The target is an endonuclease domain-containing protein from Deinococcus, possibly just one domain of it.

Target sequence: MKARGHKPRIRGGNGQGLTAPQAALWVELWQLTGVEWIPEHPIKTGLRQRGCPRVYKVDLAHPTLRLAVECDGPSHKSLSQQAQDRKKEAILSSLGWQVLRFSNREIMENTAACARAAWSTTLK

Starting binder sequence: QISARAFRRFLRRVFRAFREADEQGRDPEAAFEAVYEEFAEEFGPGEADEFVAVVMPSFERFLERWRERRRRQ

A model of the two together, with the target as the first chain:
């Protein structure tokens, strides 16, 4: 029997959660911009072709400005994953989204700098 | 890993408490502590401590900026 019986139930699902770097960056973005960014935000592609995703999910989104931030997992990616990332970014760009990507290492070294870099793309 | 739903709720409570404290001229540290206690009671201190550990560096910077602005007034 698990020793979880004394803890109150958590509202909502416990399936996919934020990693610590994702959560830290979310706090910095929210604090810097003054608005809640949306975690795991779905973006409809509008594509109706077979083999094309109908929806992409981004780690953190500012939907009004169409600014997305992706937090990379492990420090390296396969060639296949890199290609899928480029396809995702190209499609999101065609929909008017800007996508910024930070590694977990970059985020943990200086989370506030990552947030400022993402936000600065809207201030030019 | 941190539940996105629980963490979002925690942050909304924190930002709401900060806004209310700022409007009243109160230091937001007490407001943050109150939100922590509320969240720890509802979800348990273990999860609440994890949320605090994630936000503490950003909260410290926010508090410093808030106190600086208040000194100018």
């Amino acid at each position: 029997m698990k020793a979880r019986g004394h803890k109150p139930r958590i509202r909502g699902g416990n399936g996919q959660g934020l990693t610590a770097p994702q959560a830290a960056l979310w706090v910095e973005l929210w604090q810097l911009t003054g608005v809640e960014w949306i975690p795991e935000h779905p973006i409809k592609t509008g594509l109706r072709q077979r083999g094309c995703p109908r929806v992409y999910k981004v780690d953190l989104a500012h939907p009004t400005l169409r600014l997305a931030v992706e937090c990379d997992g492990p420090s390296h990616k396969s060639l296949s994953q890199q290609a899928q990332d480029r396809k995702k970014e190209a499609i999101l760009s065609s929909l008017g989204w800007q996508v910024l990507r930070f590694s977990n290492r970059e985020i943990m070294e200086n989370t506030a700098a990552c947030a400022r870099a993402a936000w600065s793309t809207t201030l030019k | 890993q941190i539940s996105a739903r629980a963490f979002r709720r925690f942050l909304r409570r924190v930002f709401r408490a900060f806004r209310e404290a700022d409007e009243q001229g109160r230091d937001p540290e007490a407001a943050f502590e109150a939100v922590y206690e509320e969240f720890a009671e509802e979800f348990g201190p273990g999860e609440a401590d994890e949320f605090v550990a994630v936000v503490m560096p950003s909260f410290e910077r926010f508090l410093e900026r808030w106190r600086e602005r208040r000194r100018r007034q």

All structures and outcomes here are computed predictions, and none has been tested by experiment.

## Mutant 1: R8E

Binder Arg8, in helix 1, lies against target Trp26, Glu36 and Pro39 and forms a salt bridge with Glu36. R8E likely makes a poorer binder than the parent sequence, which for now is the starting design. The mutant has no reliable docking position, plausibly because the attraction to Glu36 becomes a repulsion.

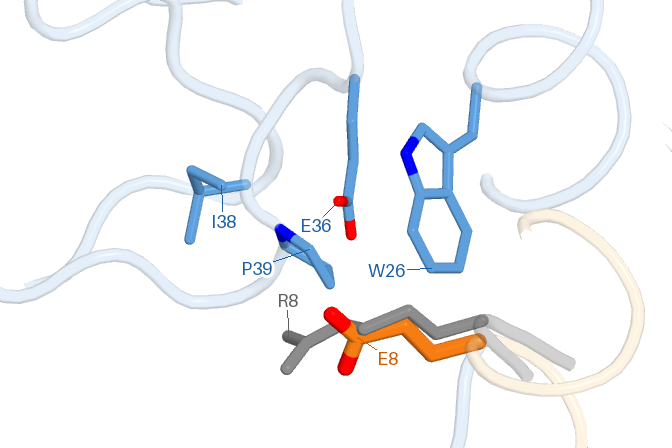
R8E beside target Trp26, Glu36 and Pro39, with the old side chain in gray, the new one in orange and the target in blue. Here and below, any dashes link polar atoms that lie close in one sampled model; the text goes by what most predictions agree on, which may be fewer bonds.

## Mutant 2: G44W+V54F+V55W

Binder Gly44 is a loop residue without steady target contact. In helix 3, Val54 touches target Ala23 and Ala24, and Val55 touches target Val27. The predicted interface for G44W+V54F+V55W is worse than that of the parent sequence. The placement is uncertain. Aromatic rings may be too big for the valine sites, though no replacement is tested alone.

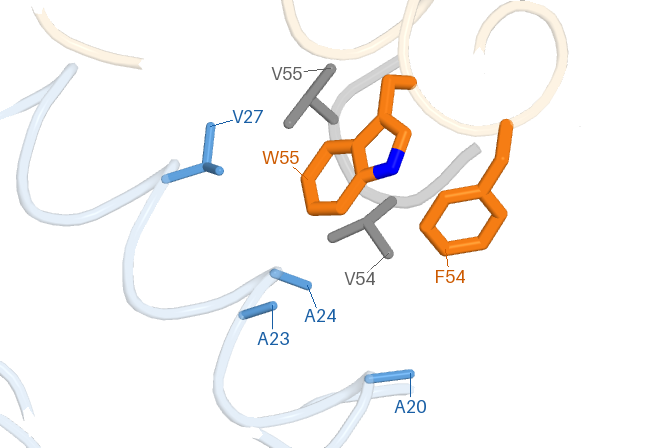
V54F+V55W near target Ala23, Ala24 and Val27.

## Mutant 3: F7V

Binder Phe7, in helix 1, rests on target Ala23, Trp26 and Val27. With F7V, we can expect looser binding. No dependable complex emerges. Valine is also hydrophobic, but probably too short to cover this patch.

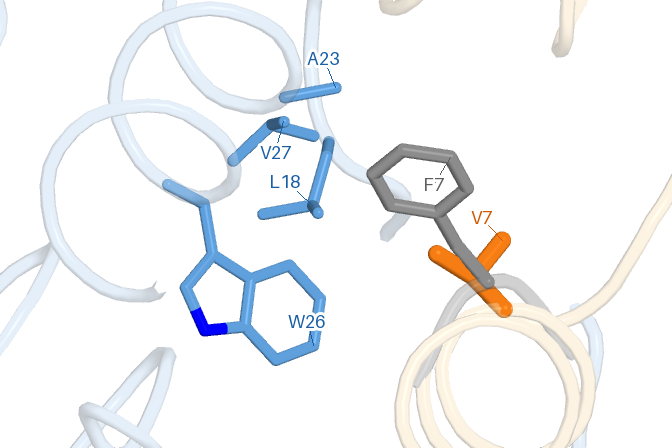
F7V near target Ala23, Trp26 and Val27.

## Mutant 4: I2Q+E47Y+R61K

Binder Ile2 makes a backbone-to-backbone hydrogen bond with target Leu18. In helix 3, Glu47 has no lasting contact, and Arg61 forms a salt bridge with target Glu28. Against the parent sequence, I2Q+E47Y+R61K likely loses heavily on binding. The mutant cannot be placed with confidence. Since glutamine keeps the backbone groups and lysine keeps the charge, the old contacts offer no clear explanation.

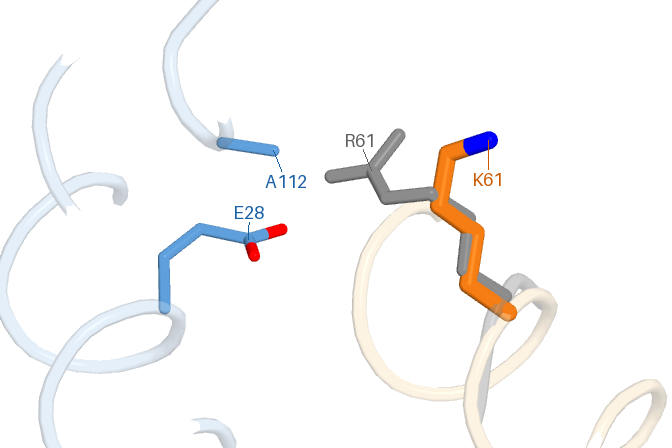
R61K near target Glu28 and Ala112.

## Mutant 5: F7Y+G44T+F59M

Binder Phe7 covers target Ala23, Trp26 and Val27, while Gly44 and Phe59 have no steady partner on the target. With F7Y+G44T+F59M present, the binder's hold is predicted to loosen. Its docking is unresolved. The tyrosine hydroxyl may suit the nonpolar patch poorly, or the other replacements may disturb the binder's fold.

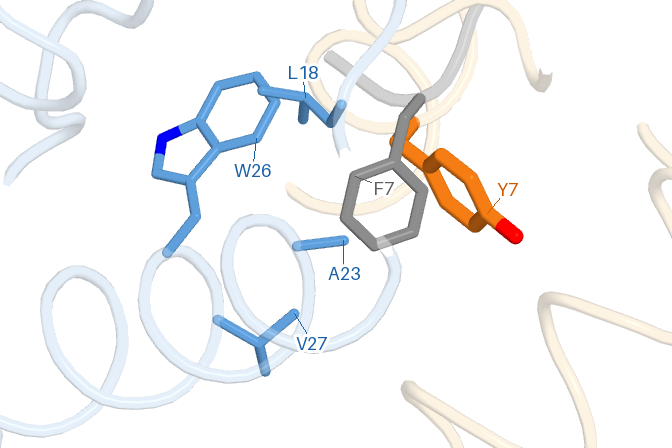
F7Y near target Ala23, Trp26 and Val27.

## Mutant 6: L11W

Binder Leu11, in helix 1, sits against target Trp26, Val27 and Trp30. Probably, L11W leaves the binder gripping the target less tightly. No convincing arrangement is found, which suggests that an indole ring is too bulky for the space between the two target tryptophans.

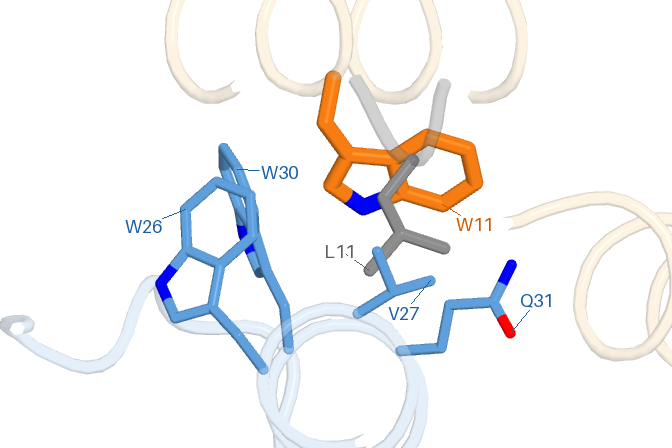
L11W among target Trp26, Val27 and Trp30.

## Mutant 7: F15W+E42T+R61F

Binder Phe15 lies on target Trp30 and Gln31, Glu42 grazes target Arg9, and Arg61 pairs with target Glu28. F15W+E42T+R61F likely makes a far poorer binder than the parent sequence. Its position on the target is unclear. Losing the charge at 61 and enlarging the ring at 15 could each contribute.

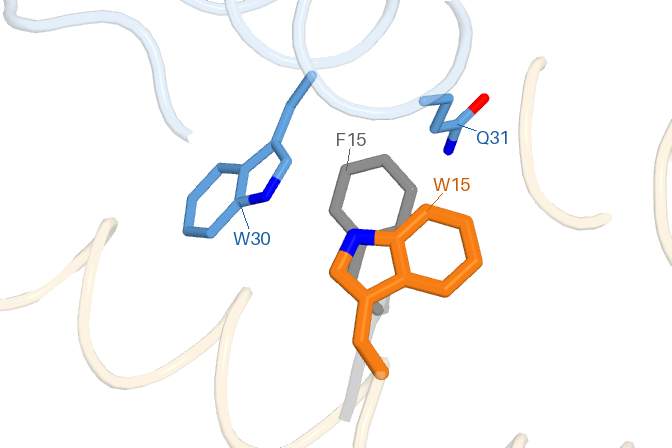
F15W beside target Trp30 and Gln31.

## Mutant 8: V54S

Binder Val54 meets the methyl groups of target Ala23 and Ala24. The predicted interface for V54S is worse than that of the parent sequence. The mutant has no well-defined bound position. Serine is smaller, polar, and presumably a poor cover for these alanines.

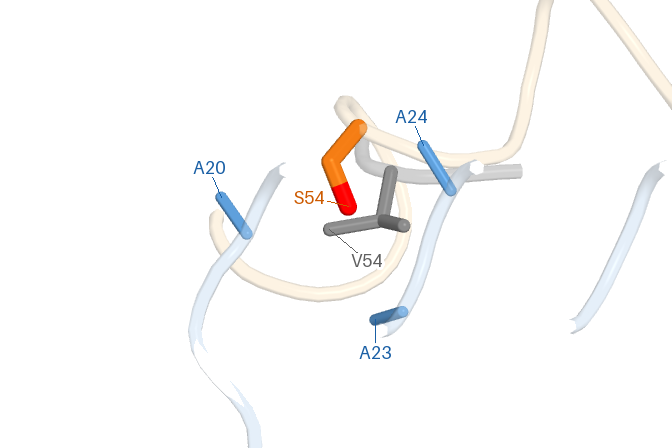
V54S near target Ala23 and Ala24.

## Mutant 9: R8M

Binder Arg8 both touches target Trp26 and Pro39 and pairs with target Glu36. If we introduce R8M, we can expect much looser binding. No trustworthy complex results. Methionine is long but neutral, so together with R8E this suggests that the site wants a positive charge, and that avoiding repulsion is not enough.

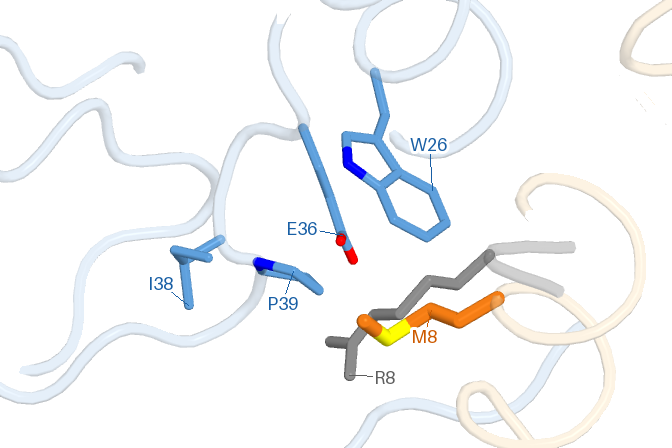
R8M near target Trp26, Glu36 and Pro39.

## Mutant 10: F7M+R8L+F15G

Along helix 1, binder Phe7 touches target Ala23, Trp26 and Val27, Arg8 pairs with target Glu36, and Phe15 touches target Trp30 and Gln31. Against the parent sequence, F7M+R8L+F15G likely loses on binding by a wide margin. The docking is indeterminate. Two rings and a charge disappear together, so their separate costs are unknown.

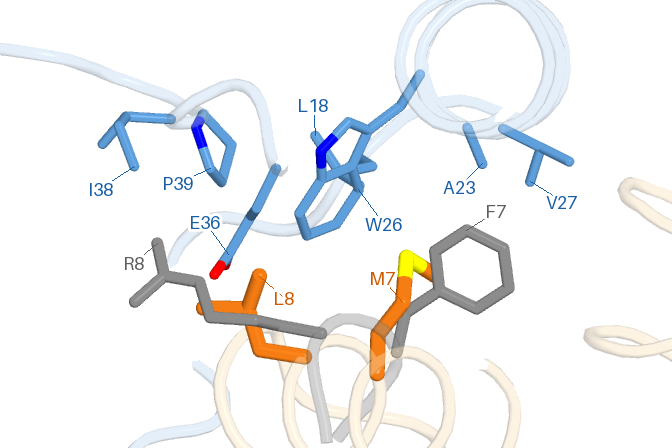
F7M+R8L near target Trp26, Val27 and Glu36.

## Mutant 11: F7R+R12L+R61E

Binder Phe7 occupies the nonpolar patch around target Trp26. Arg12 leans on target Trp30 and forms a salt bridge with target Glu36, as Arg61 does with target Glu28. With F7R+R12L+R61E present, the binder's hold is predicted to loosen greatly. The mutant cannot be reliably positioned. A charge on the nonpolar patch, a missing charge at 12 and an acid facing Glu28 are all plausible causes.

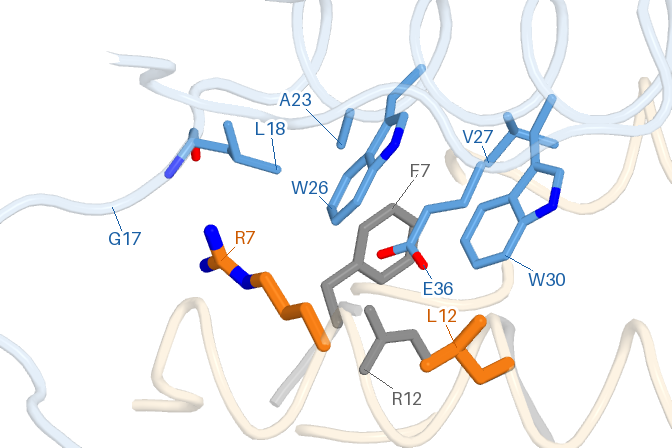
F7R+R12L near target Trp26, Trp30 and Glu36.

## Mutant 12: A4I

Binder Ala4, at the start of helix 1, touches only target Leu18. Probably, A4I leaves the binder holding the target much more tightly. Ile4 keeps that contact and also reaches target Gln16, Gly17 and Pro39, although binder Val55 loses touch with target Val27. The larger, branched side chain seems to fill room that alanine leaves empty. This mutant becomes the parent sequence.

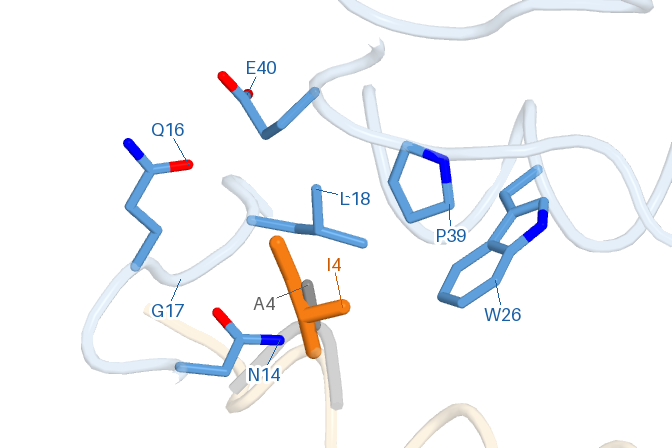
A4I among target Gln16, Gly17, Leu18 and Pro39.

## Mutant 13: E37R

Binder Glu37, in helix 2, has no steady target contact. E37R is likely on par with the parent sequence as a binder. Arg37 finds no partner either, which may be why reversing the charge matters so little. Elsewhere, binder Val55 regains target Val27 and Ile4 loses target Gln16. The replacement is not kept.

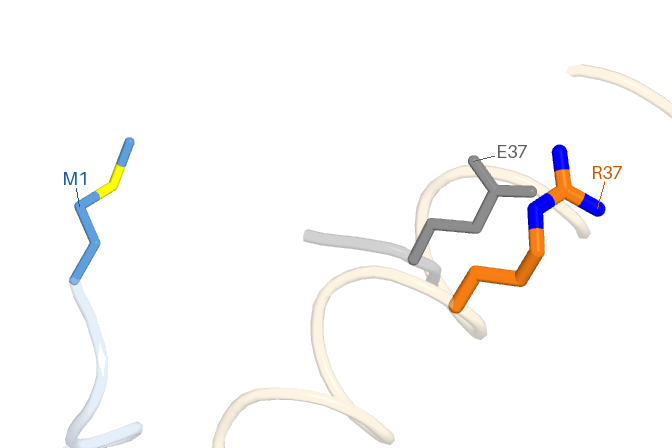
E37R with target Met1.

## Mutant 14: A48I

Binder Ala48, in helix 3, makes no persistent contact with the target. The predicted interface for A48I is about equal to that of the parent sequence. Ile48 also stays clear of the target, so the added bulk apparently has nothing there to pack against. Ala48 is retained.

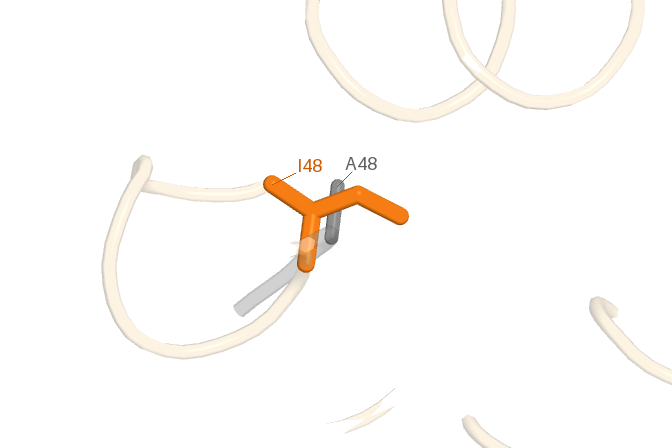
A48I, with no target residue close enough to draw.

## Mutant 15: F18Q+E23A+E29R

Binder Phe18 and Glu23, in helix 1, and Glu29, in helix 2, all lack steady target contacts. If we introduce F18Q+E23A+E29R, we can expect tighter binding. Gln18 makes a hydrogen bond with target Gln31, while Ala23 and Arg29 of the binder remain out of contact. The new bond may help, but so may the more positive net charge, and the effects are not separated. All three replacements join A4I in the parent sequence.

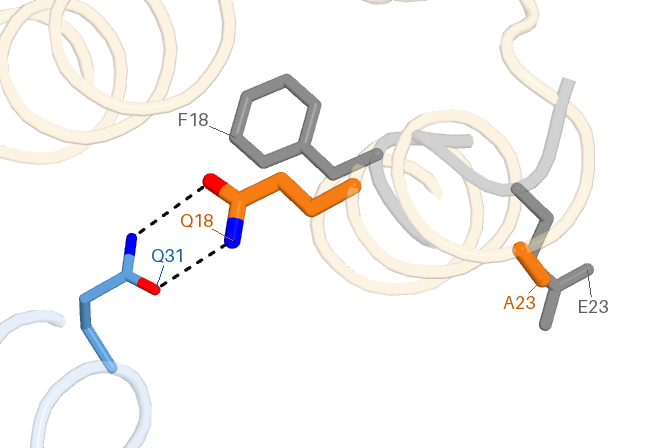
F18Q+E23A with target Gln31.

## Mutant 16: R12M

Binder Arg12 lies on target Trp30 and pairs with target Glu36. Against the parent sequence, R12M likely loses on binding. Met12 still touches Trp30, but the salt bridge is gone and the binder shifts. Its Ile2 swaps the backbone bond to target Leu18 for one to target Arg11, and its Ile4 gains target Ile10 and Arg11 while losing Gly17. Binder Phe7 leaves target Ala23. A positive charge at 12 may help keep the helix in place.

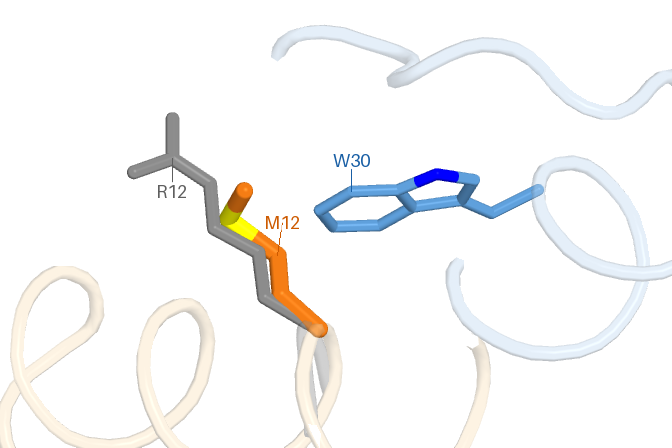
R12M beside target Trp30, with the old binder laid onto the new pose.

## Mutant 17: I4M

In the current parent sequence, binder Ile4 contacts target Gly17, Leu18, Pro39 and Glu40. With I4M present, the binder's hold is predicted to loosen. Met4 touches target Ile10, Arg11, Gly12, Leu18, Trp26 and Pro39 and bonds to the backbone of Arg11. However, the binder moves, and its Ile2, Phe7 and Val54 lose target Leu18, Ala23 and Ala24, respectively. The longer, more flexible side chain seems to gain local contacts at the expense of the overall fit.

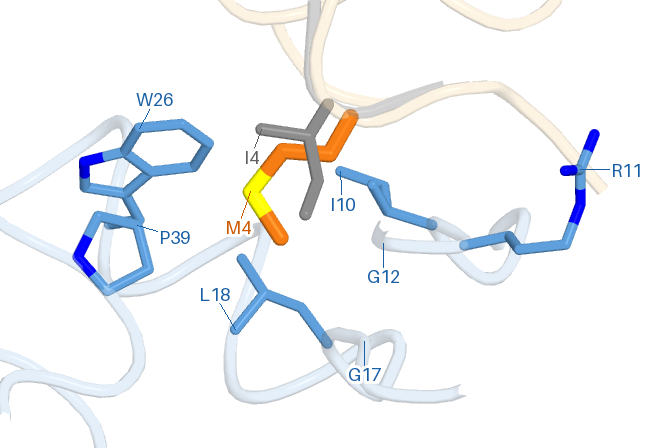
I4M near target Ile10, Arg11, Leu18 and Pro39, with the old binder laid onto the new pose.

## Mutant 18: Q1E+R8S+F15Y

Binder Gln1 touches target Gly17 and hydrogen-bonds to the backbone of target Leu18. Arg8 lies against target Trp26 and Glu36, and Phe15 against target Trp30 and Gln31. Probably, Q1E+R8S+F15Y leaves the binder attached much less tightly. Glu1 bonds to the Gly17 backbone instead, and Ser8 reaches only Trp26. Tyr15 keeps Trp30 but trades Gln31 for contact and a hydrogen bond with the backbone of target Gly34. Earlier results at position 8 make R8S a suspect, though it is not isolated here.

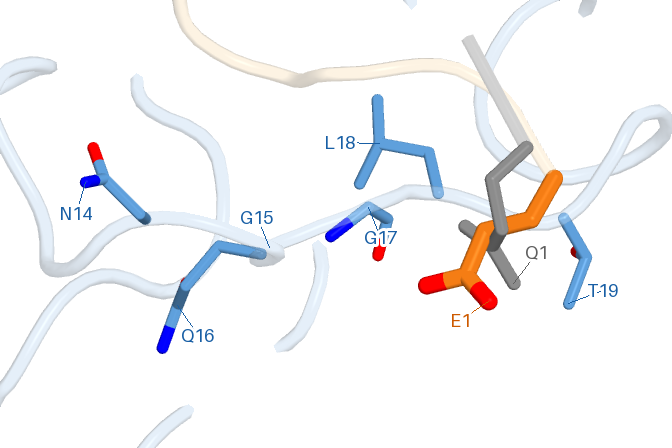
Q1E near target Gly17 and Leu18.

## Mutant 19: R12K

Binder Arg12 rests on target Trp30 and forms a salt bridge with target Glu36. R12K is likely on par with the parent sequence as a binder. Lys12 keeps the Trp30 contact without the salt bridge, and binder Arg8 now also touches Trp30. Set beside R12M, this suggests that the positive charge matters more than the particular ion pair. Arg12 is retained.

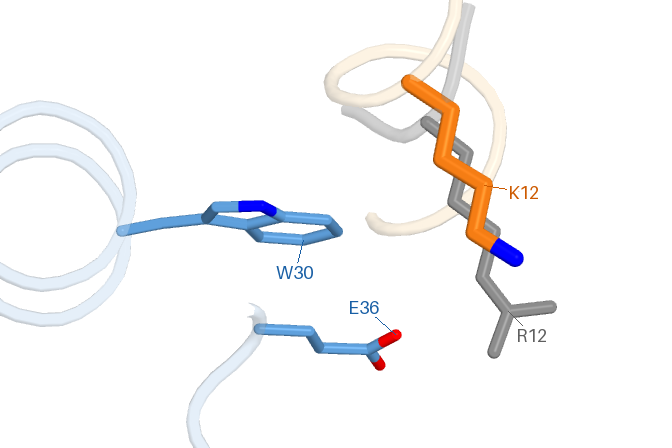
R12K near target Trp30 and Glu36.

## What the predictions favor

The best design carries A4I+F18Q+E23A+E29R. It has a confidently modelled interface and is predicted to bind far better than the starting design.

Final binder sequence: QISIRAFRRFLRRVFRAQREADAQGRDPRAAFEAVYEEFAEEFGPGEADEFVAVVMPSFERFLERWRERRRRQ

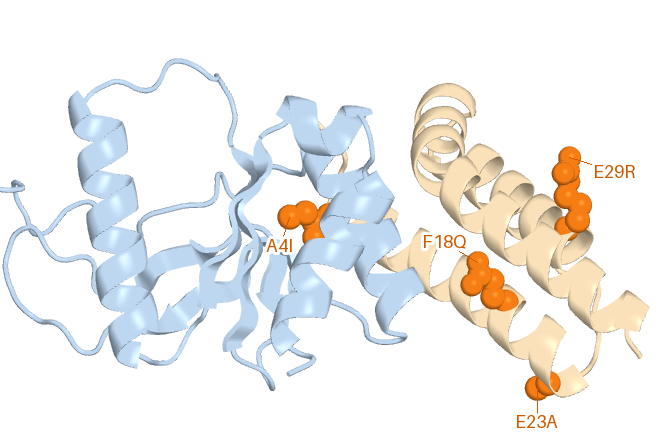
The whole final complex, with the target in pale blue, the binder in pale orange and the side chains that differ from the start as orange spheres.

Binder helix 1 carries most of the interface. The predictions favor isoleucine over alanine or methionine at position 4, against target Leu18 and Pro39. They favor keeping Phe7, Leu11 and Phe15 along the surface formed by target Ala23, Trp26, Val27 and Trp30, although position 15 is only ever changed alongside others. Near target Glu36, they favor arginine at 8 and either arginine or lysine at 12.

At the edges, the binder's first two residues hydrogen-bond to the backbone of target Leu18, and binder Gln18 and Ser58 bond to target Gln31. Binder Val54 gives target Ala23 and Ala24 a compact nonpolar cover, and binder Arg61 pairs with target Glu28. Of these, only position 54 is tested alone.

The predictions argue against shrinking binder Phe7, enlarging Leu11 to tryptophan, making position 54 polar, or removing the positive charge at 8 or 12. The single replacements away from the interface, at 37 and 48, bring no predicted gain.